User: Which surface of this DUF3299 domain-containing protein from Flavobacteriaceae does the minibinder cover?

Target: MHKIAFLILFFIVTKFNLFSQEKLTWHDLADVKFYNVYSVKYDDIFLKPRFGPIIKSYQGAQIRIRGYFLDFSIEEDEFFIVSKNPRSSCFFCGAAGPESIVEVVFKQNPKFKTDQIVEVTGVLELNTDDVDHCNYILKEATGRLIN

Starting binder: DELERQYVSVRRLIAEQKALQKELGSPDNTSRIAGRSAEKLVRYYDKVAAKGGGLDDPDARALLRAKFDLVETMLLQDVALLRDQVAAKRAAAQ

Predicted structure:
């Protein structure tokens, strides 16, 4: 009796760990539409996301995604990106849309270099209204080098 | 010197990007985020240069070279696209 209960509890705990971490693709992040919104406050037009039901279901979930690392950090100002595309054809070059980048807030500073392929795991935040950050943010993140 | 070339290039590209954006009246978030990162990098270069001999450290130079290479690459592509958009806008206004 005790050994069966132990195995069931161990199996349940193992299942919860696997269930709480979802591998996402850039196709999953493409479940979004954008529209222009004029801001009277900033006297400027912003590209506002409308997230679809699939990507909305991952808000606050721990997810992992693979892409190209971009290191924009300068001293104490950490700004790290995981991009669908390498730096020469990424969002920041105007060649791809905002759904092709993820801003990553690491638990500890990463040792990756720009254009390395990495897999990052973190808590997904969907950002609609803060124009100073990407629309997709991974918080409490960790990563590993894929090569 | 390649680092100094990159610094001068990035400063010029930031100024051109801003002028092109103003003419377009564009809702382009790409330029806003890239411009902010580029301006921070220029300020950091200036801070290091203000410390006598700060740019002579080979490790500091290698780090700055890598950051400027990323930022310059992105700005060159973005400015090229903005130039095309401005040219198209001017042609349509004739």
């Amino acid at each position: 009796m005790h050994k069966i209960a132990f195995l069931i509890l161990f199996f349940i705990v193992t299942k919860f760990n696997l269930f709480s971490q979802e591998k996402l693709t850039w196709h999953d992040l493409a479940d979004v539409k954008f529209y222009n919104v004029y801001s009277v406050k900033y006297d400027d037009i912003f590209l506002k996301p409308r997230f679809g039901p699939i990507i909305k279901s991952y808000q606050g979930a721990q997810i992992r995604i693979r892409g190209y690392f971009l290191d924009f950090s300068i001293e104490e100002d950490e700004f790290f990106i995981v991009s669908k595309n390498p730096r020469s054809s990424c969002f920041f070059c105007g060649a791809a849309g905002p759904e092709s980048i993820v801003e990553v807030v690491f638990k500890q500073n990463p040792k990756f270099k720009t254009d390395q392929i990495v897999e990052v795991t973190g808590v997904l935040e969907l950002n609609t209204d803060d124009v100073d950050h990407c629309n997709y943010i991974l918080k409490e993140a960790t990563g590993r080098l894929i090569n | 010197d390649e680092l100094e070339r990159q610094y001068v290039s990035v400063r010029r590209l930031i100024a051109e990007q801003k002028a092109l954006q103003k003419e377009l009246g564009s809702p382009d978030n790409t330029s806003r985020i890239a411009g902010r990162s580029a301006e921070k990098l220029v300020r950091y270069y200036d801070k290091v240069a203000a410390k006598g001999g700060g740019l002579d450290d080979p490790d500091a130079r290698a780090l700055l070279r890598a950051k400027f290479d990323l930022v310059e690459t992105m700005l060159l592509q973005d400015v090229a696209l903005l130039r095309d958009q401005v040219a198209a806008k001017r042609a349509a206004a004739q």

Expert: It covers a hydrophobic patch around the target's F72, F79, F91 and F92, bordered by acidic residues and R87. Binder helices 2 and 3 make most contacts. Structures and outcomes here are computational predictions, with no measurement to confirm them. Each step mutates the best binder so far, called the reference.

User: What does R36P do?

Expert: Binder R36, in helix 2, forms a salt bridge with target D132 and hydrogen-bonds to its backbone. The variant scores far below the reference. No reliable binding arrangement emerges, probably because proline disrupts the helix.

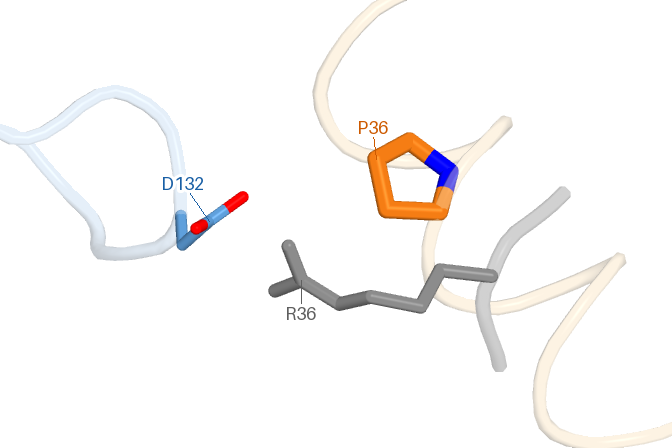
R36P near target D132, with the old side chain gray, the new one orange and target residues blue. In every panel, a dashed line is a polar contact in that particular model; only those that persist from model to model count as bonds in the text.

User: And L41V?

Expert: L41, also in helix 2, rests against target I74. Predicted affinity is essentially unchanged. The shorter valine makes no lasting contact, suggesting that this packing contributes little.

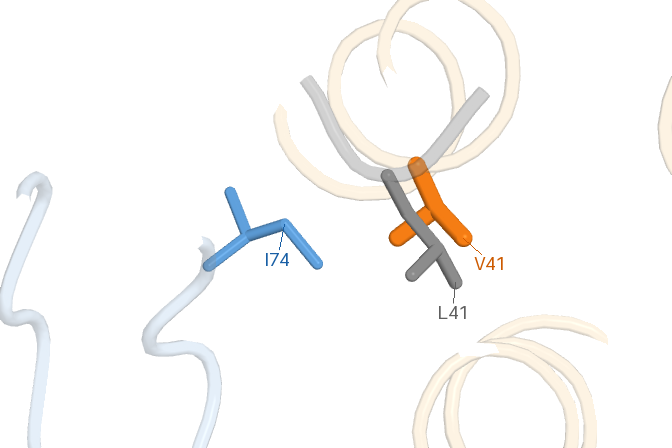
L41V beside target I74.

User: What about K67L?

Expert: K67, in helix 3, pairs with target D71 and hydrogen-bonds to target S73. The mutant is predicted to bind far worse. Its placement is uncertain, plausibly because leucine can replace neither the charge nor the hydrogen bonds.

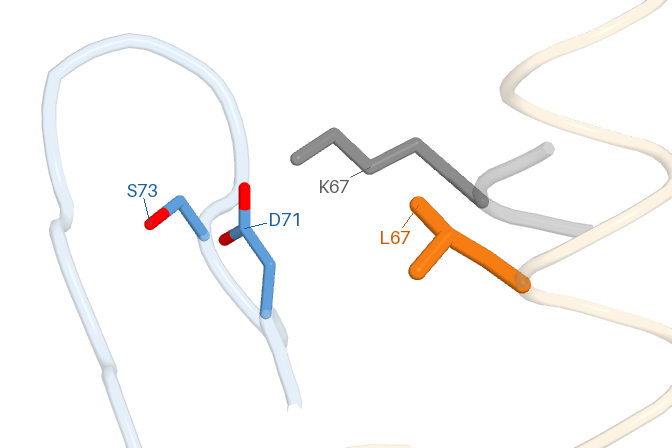
K67L with target D71 and S73.

User: How do K47Y and L70D fare together?

Expert: K47, in helix 2, forms a salt bridge with target E75; binder L70, in helix 3, nestles against target F72, R87 and T114. The pair greatly underperforms in silico, with no dependable pose. Burying aspartate is a likely cost, though neither mutation is isolated.

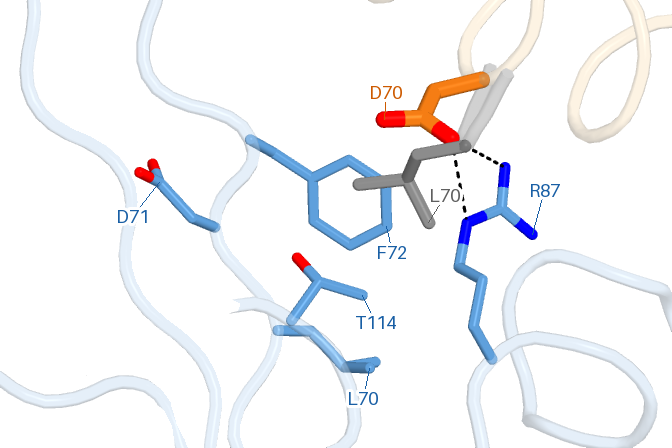
Binder L70D amid target L70, D71, F72, R87 and T114.

User: And D69Y with M74H?

Expert: In helix 3, D69 pairs with target R87, while M74 touches target F72, F92 and C93. By the model, this variant is far less likely to bind. It finds no convincing position; the lost charge, a polar ring among hydrophobic groups, or both could be responsible.

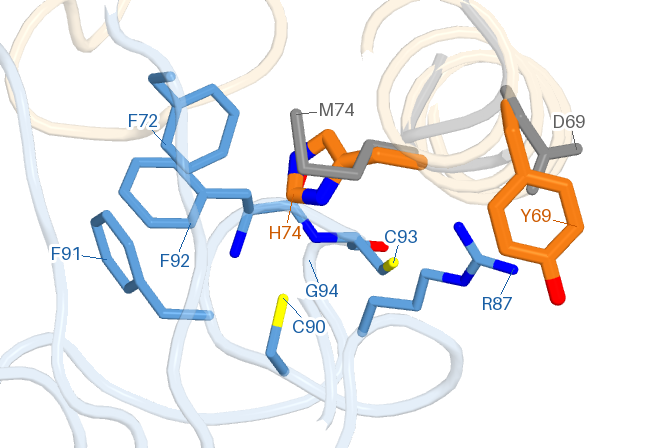
M74H and D69Y overlaid on the earlier pose, near target F72, R87 and F92.

User: What happens with L81S?

Expert: L81, farther along helix 3, lies against target G94. The variant scores about level with the reference. Serine only grazes target C93 and G94, while binder D78 gains contact with that cysteine, so leucine seems dispensable.

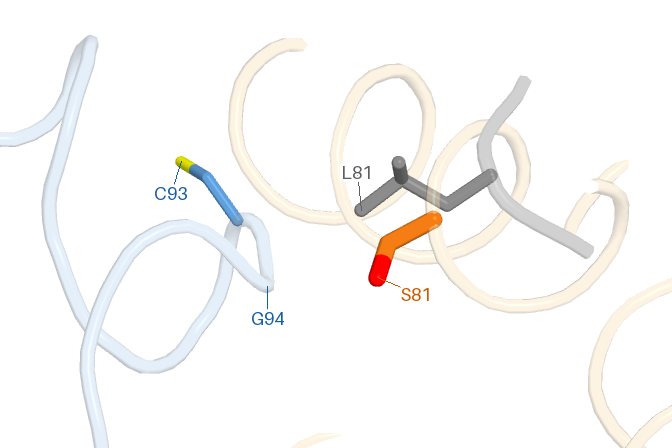
L81S near target C93 and G94.

User: And I33D?

Expert: I33, in helix 2, sits against target F79 and F92. Predicted affinity is far lower. The complex is poorly defined, probably because aspartate must shed water to approach aromatic rings that cannot balance its charge.

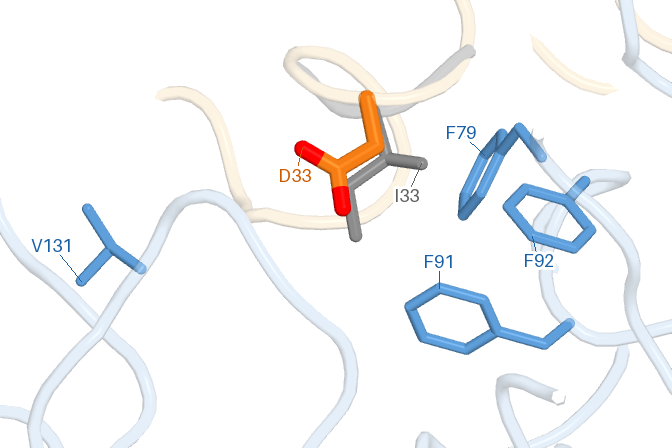
I33D overlaid on the earlier pose, with target F79, F91, F92 and V131.

User: What about A34P plus D78Q?

Expert: A34, in helix 2, brushes target F92; D78, in helix 3, skims target F92 and C93. The pair is predicted to bind worse. Q78 gains packing and a backbone hydrogen bond with target C93, while P34 holds no contact. Helix strain from proline may outweigh the gain.

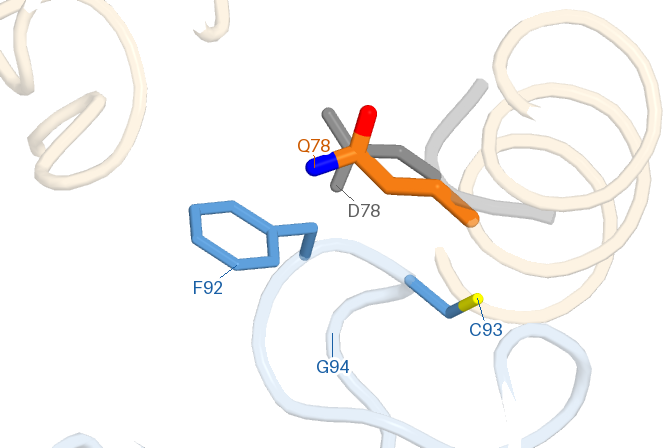
D78Q beside target F92, C93 and G94.

User: What does L70W do?

Expert: It replaces the leucine lying against target F72, R87 and T114. This step scores far below the reference, and the binder cannot be placed reliably. Tryptophan is hydrophobic but probably too bulky here.

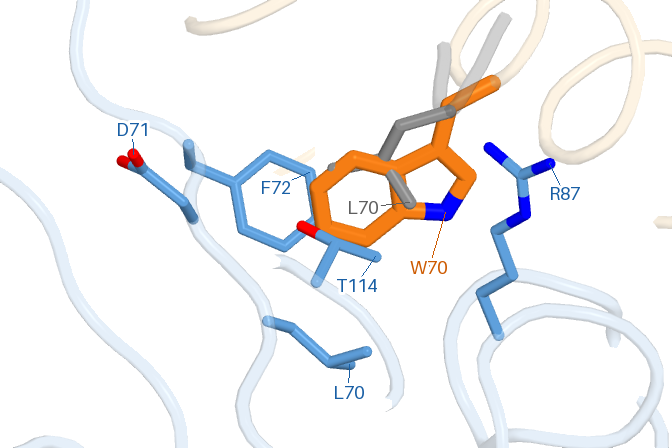
Binder L70W with target F72, R87 and T114.

User: And K47H with M74D?

Expert: K47 pairs with target E75, and M74 meets the target's aromatic patch. The variant underperforms in silico. H47 keeps no stable contact, D74 scarcely reaches target R87, and the binder shifts, losing its salt bridge to target D71. Aspartate probably suits the patch poorly, though either mutation may contribute.

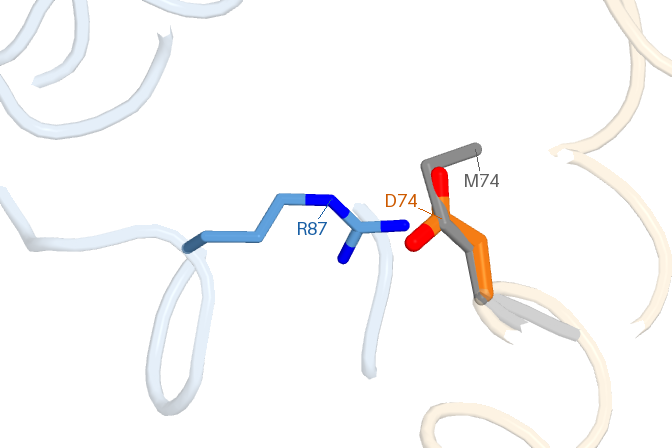
M74D near target R87, with the old binder overlaid on the new pose.

User: How about K47H with L70E?

Expert: The same lysine changes, along with the leucine beside target F72. Predicted affinity is much lower. The binder shifts again, H47 loses touch with target E75, and E70 only brushes target D71. Together with the earlier variants, this suggests position 70 needs a moderately sized hydrophobic residue.

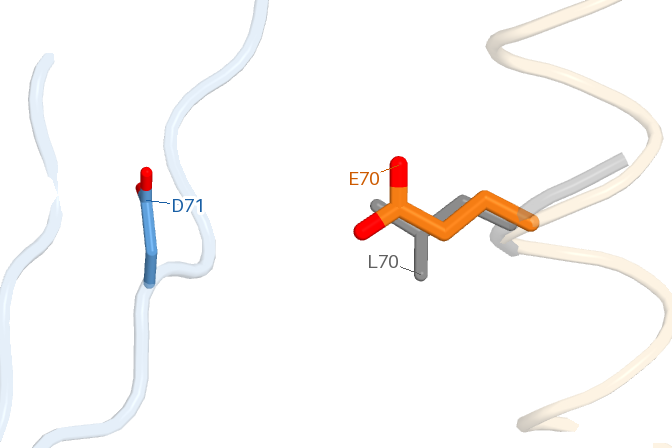
L70E near target D71, with the old binder overlaid on the new pose.

User: What does P27I do?

Expert: P27, in the loop before helix 2, touches target I45. The variant scores far above the starting design and becomes the reference. I27 lies against target D44 and F46 and forms backbone hydrogen bonds with target I45 and L47. Unlike proline, isoleucine has a backbone NH, which probably helps the loop pair with this strand. Binder N29 also gains a hydrogen bond to target H133's backbone.

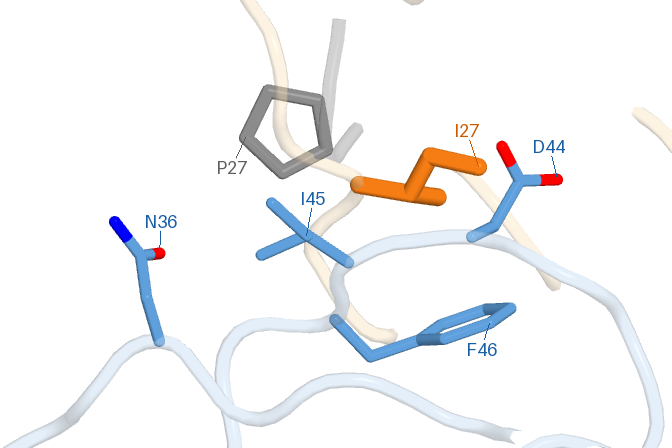
P27I alongside target N36, D44, I45 and F46.

User: And R32H?

Expert: R32, in helix 2, contacts target Y42, F46 and V131 and forms a salt bridge with target D132. The mutant is predicted to bind better and is carried forward. Histidine keeps that packing and hydrogen-bonds to the aspartate; its compact polar ring may fit this partly aromatic site more comfortably.

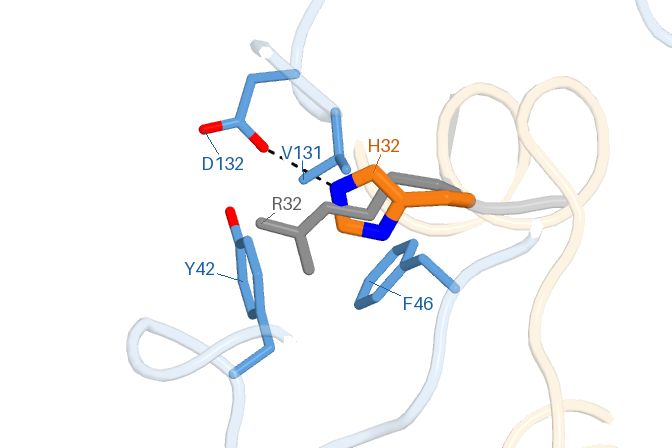
R32H among target Y42, F46, V131 and D132.

User: What about R36M?

Expert: R36 now hydrogen-bonds to target Y42 besides pairing with target D132. Predicted affinity is about the same, so the reference stays. Methionine retains only packing against the aspartate, suggesting that proline's cost here came from backbone distortion rather than lost charge.

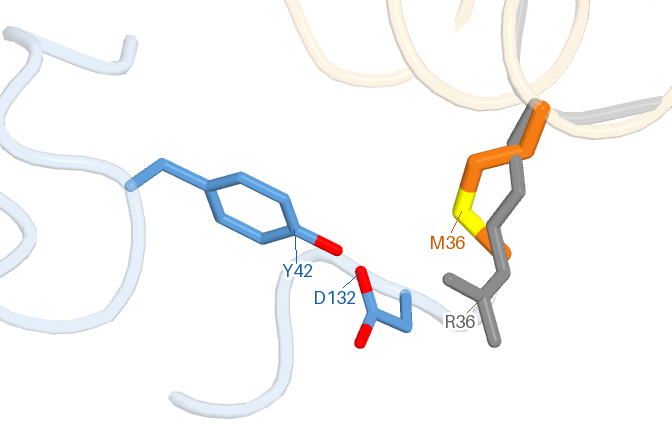
R36M with target Y42 and D132.

User: And D28G with H32F?

Expert: Loop residue D28 touches target L47, while H32 hydrogen-bonds to target D132. The pair scores below the reference. Phenylalanine preserves the aromatic packing but loses the hydrogen bond, and glycine hardly reaches the leucine. Either loss, or a floppier loop, could explain it.

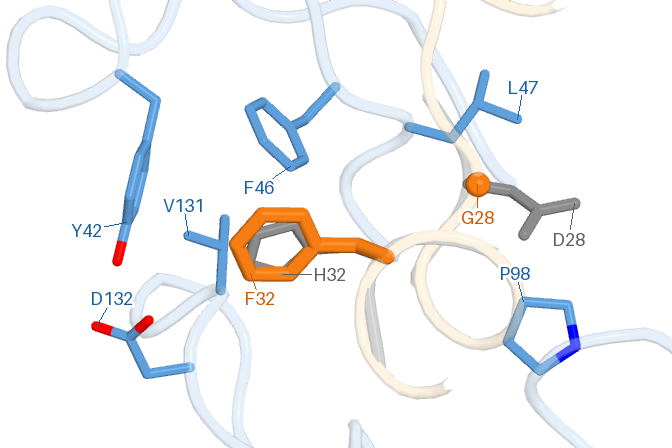
H32F and D28G near target Y42, F46, L47 and D132.

User: How do A34I and M74L fare?

Expert: A34 now rests on target F92, and M74 on target F72, F91 and F92. Predicted affinity is higher, and both mutations are kept. I34 lightly touches target F91 and F92, L74 contacts target F72, R87 and F91, and binder T73 gains contact with target S88. Leucine may seat helix 3 better, but the two effects cannot be separated.

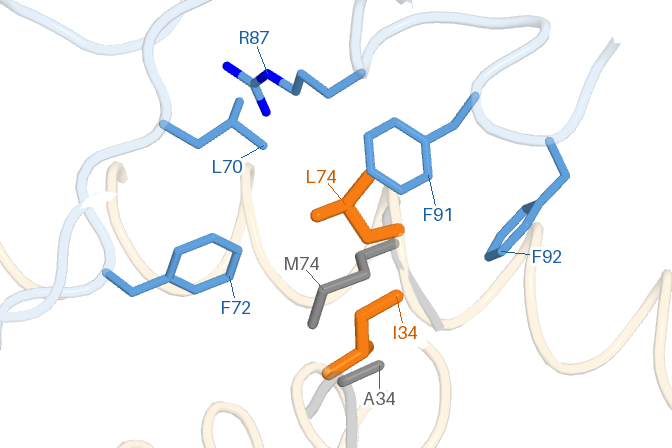
M74L and A34I with target F72, R87, F91 and F92.

User: Which design ranks highest overall?

Expert: The one carrying P27I, R32H, A34I and M74L, which is predicted to bind far better than the start.

Its sequence: DELERQYVSVRRLIAEQKALQKELGSIDNTSHIIGRSAEKLVRYYDKVAAKGGGLDDPDARALLRAKFDLVETLLLQDVALLRDQVAAKRAAAQ

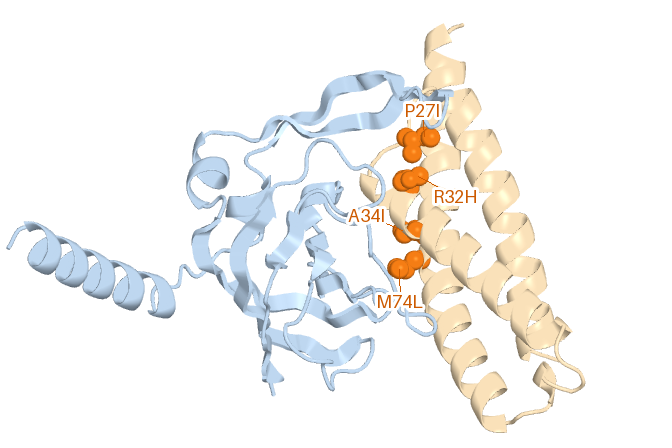
The final complex, with the target pale blue, the binder pale orange and side chains that differ from the start as orange spheres.

User: What does this target want from a binder?

Expert: The predictions favor a hydrophobic core of binder I33, L70 and L74 over the target's phenylalanines, with L74 supported only alongside I34. They also favor a residue at binder position 27, such as isoleucine, that both packs against the target's strand and pairs with its backbone.

Around that core, they favor binder K67 facing target D71 and S73, and a hydrogen-bonding ring, binder H32, facing target D132. Binder positions 36, 41 and 81 are more forgiving, tolerating methionine, valine and serine respectively.

They disfavor proline at 27 or within helix 2, a nonpolar replacement at 67, excess bulk at 70, and acidic residues in the core, most clearly at 33, where that change stands alone.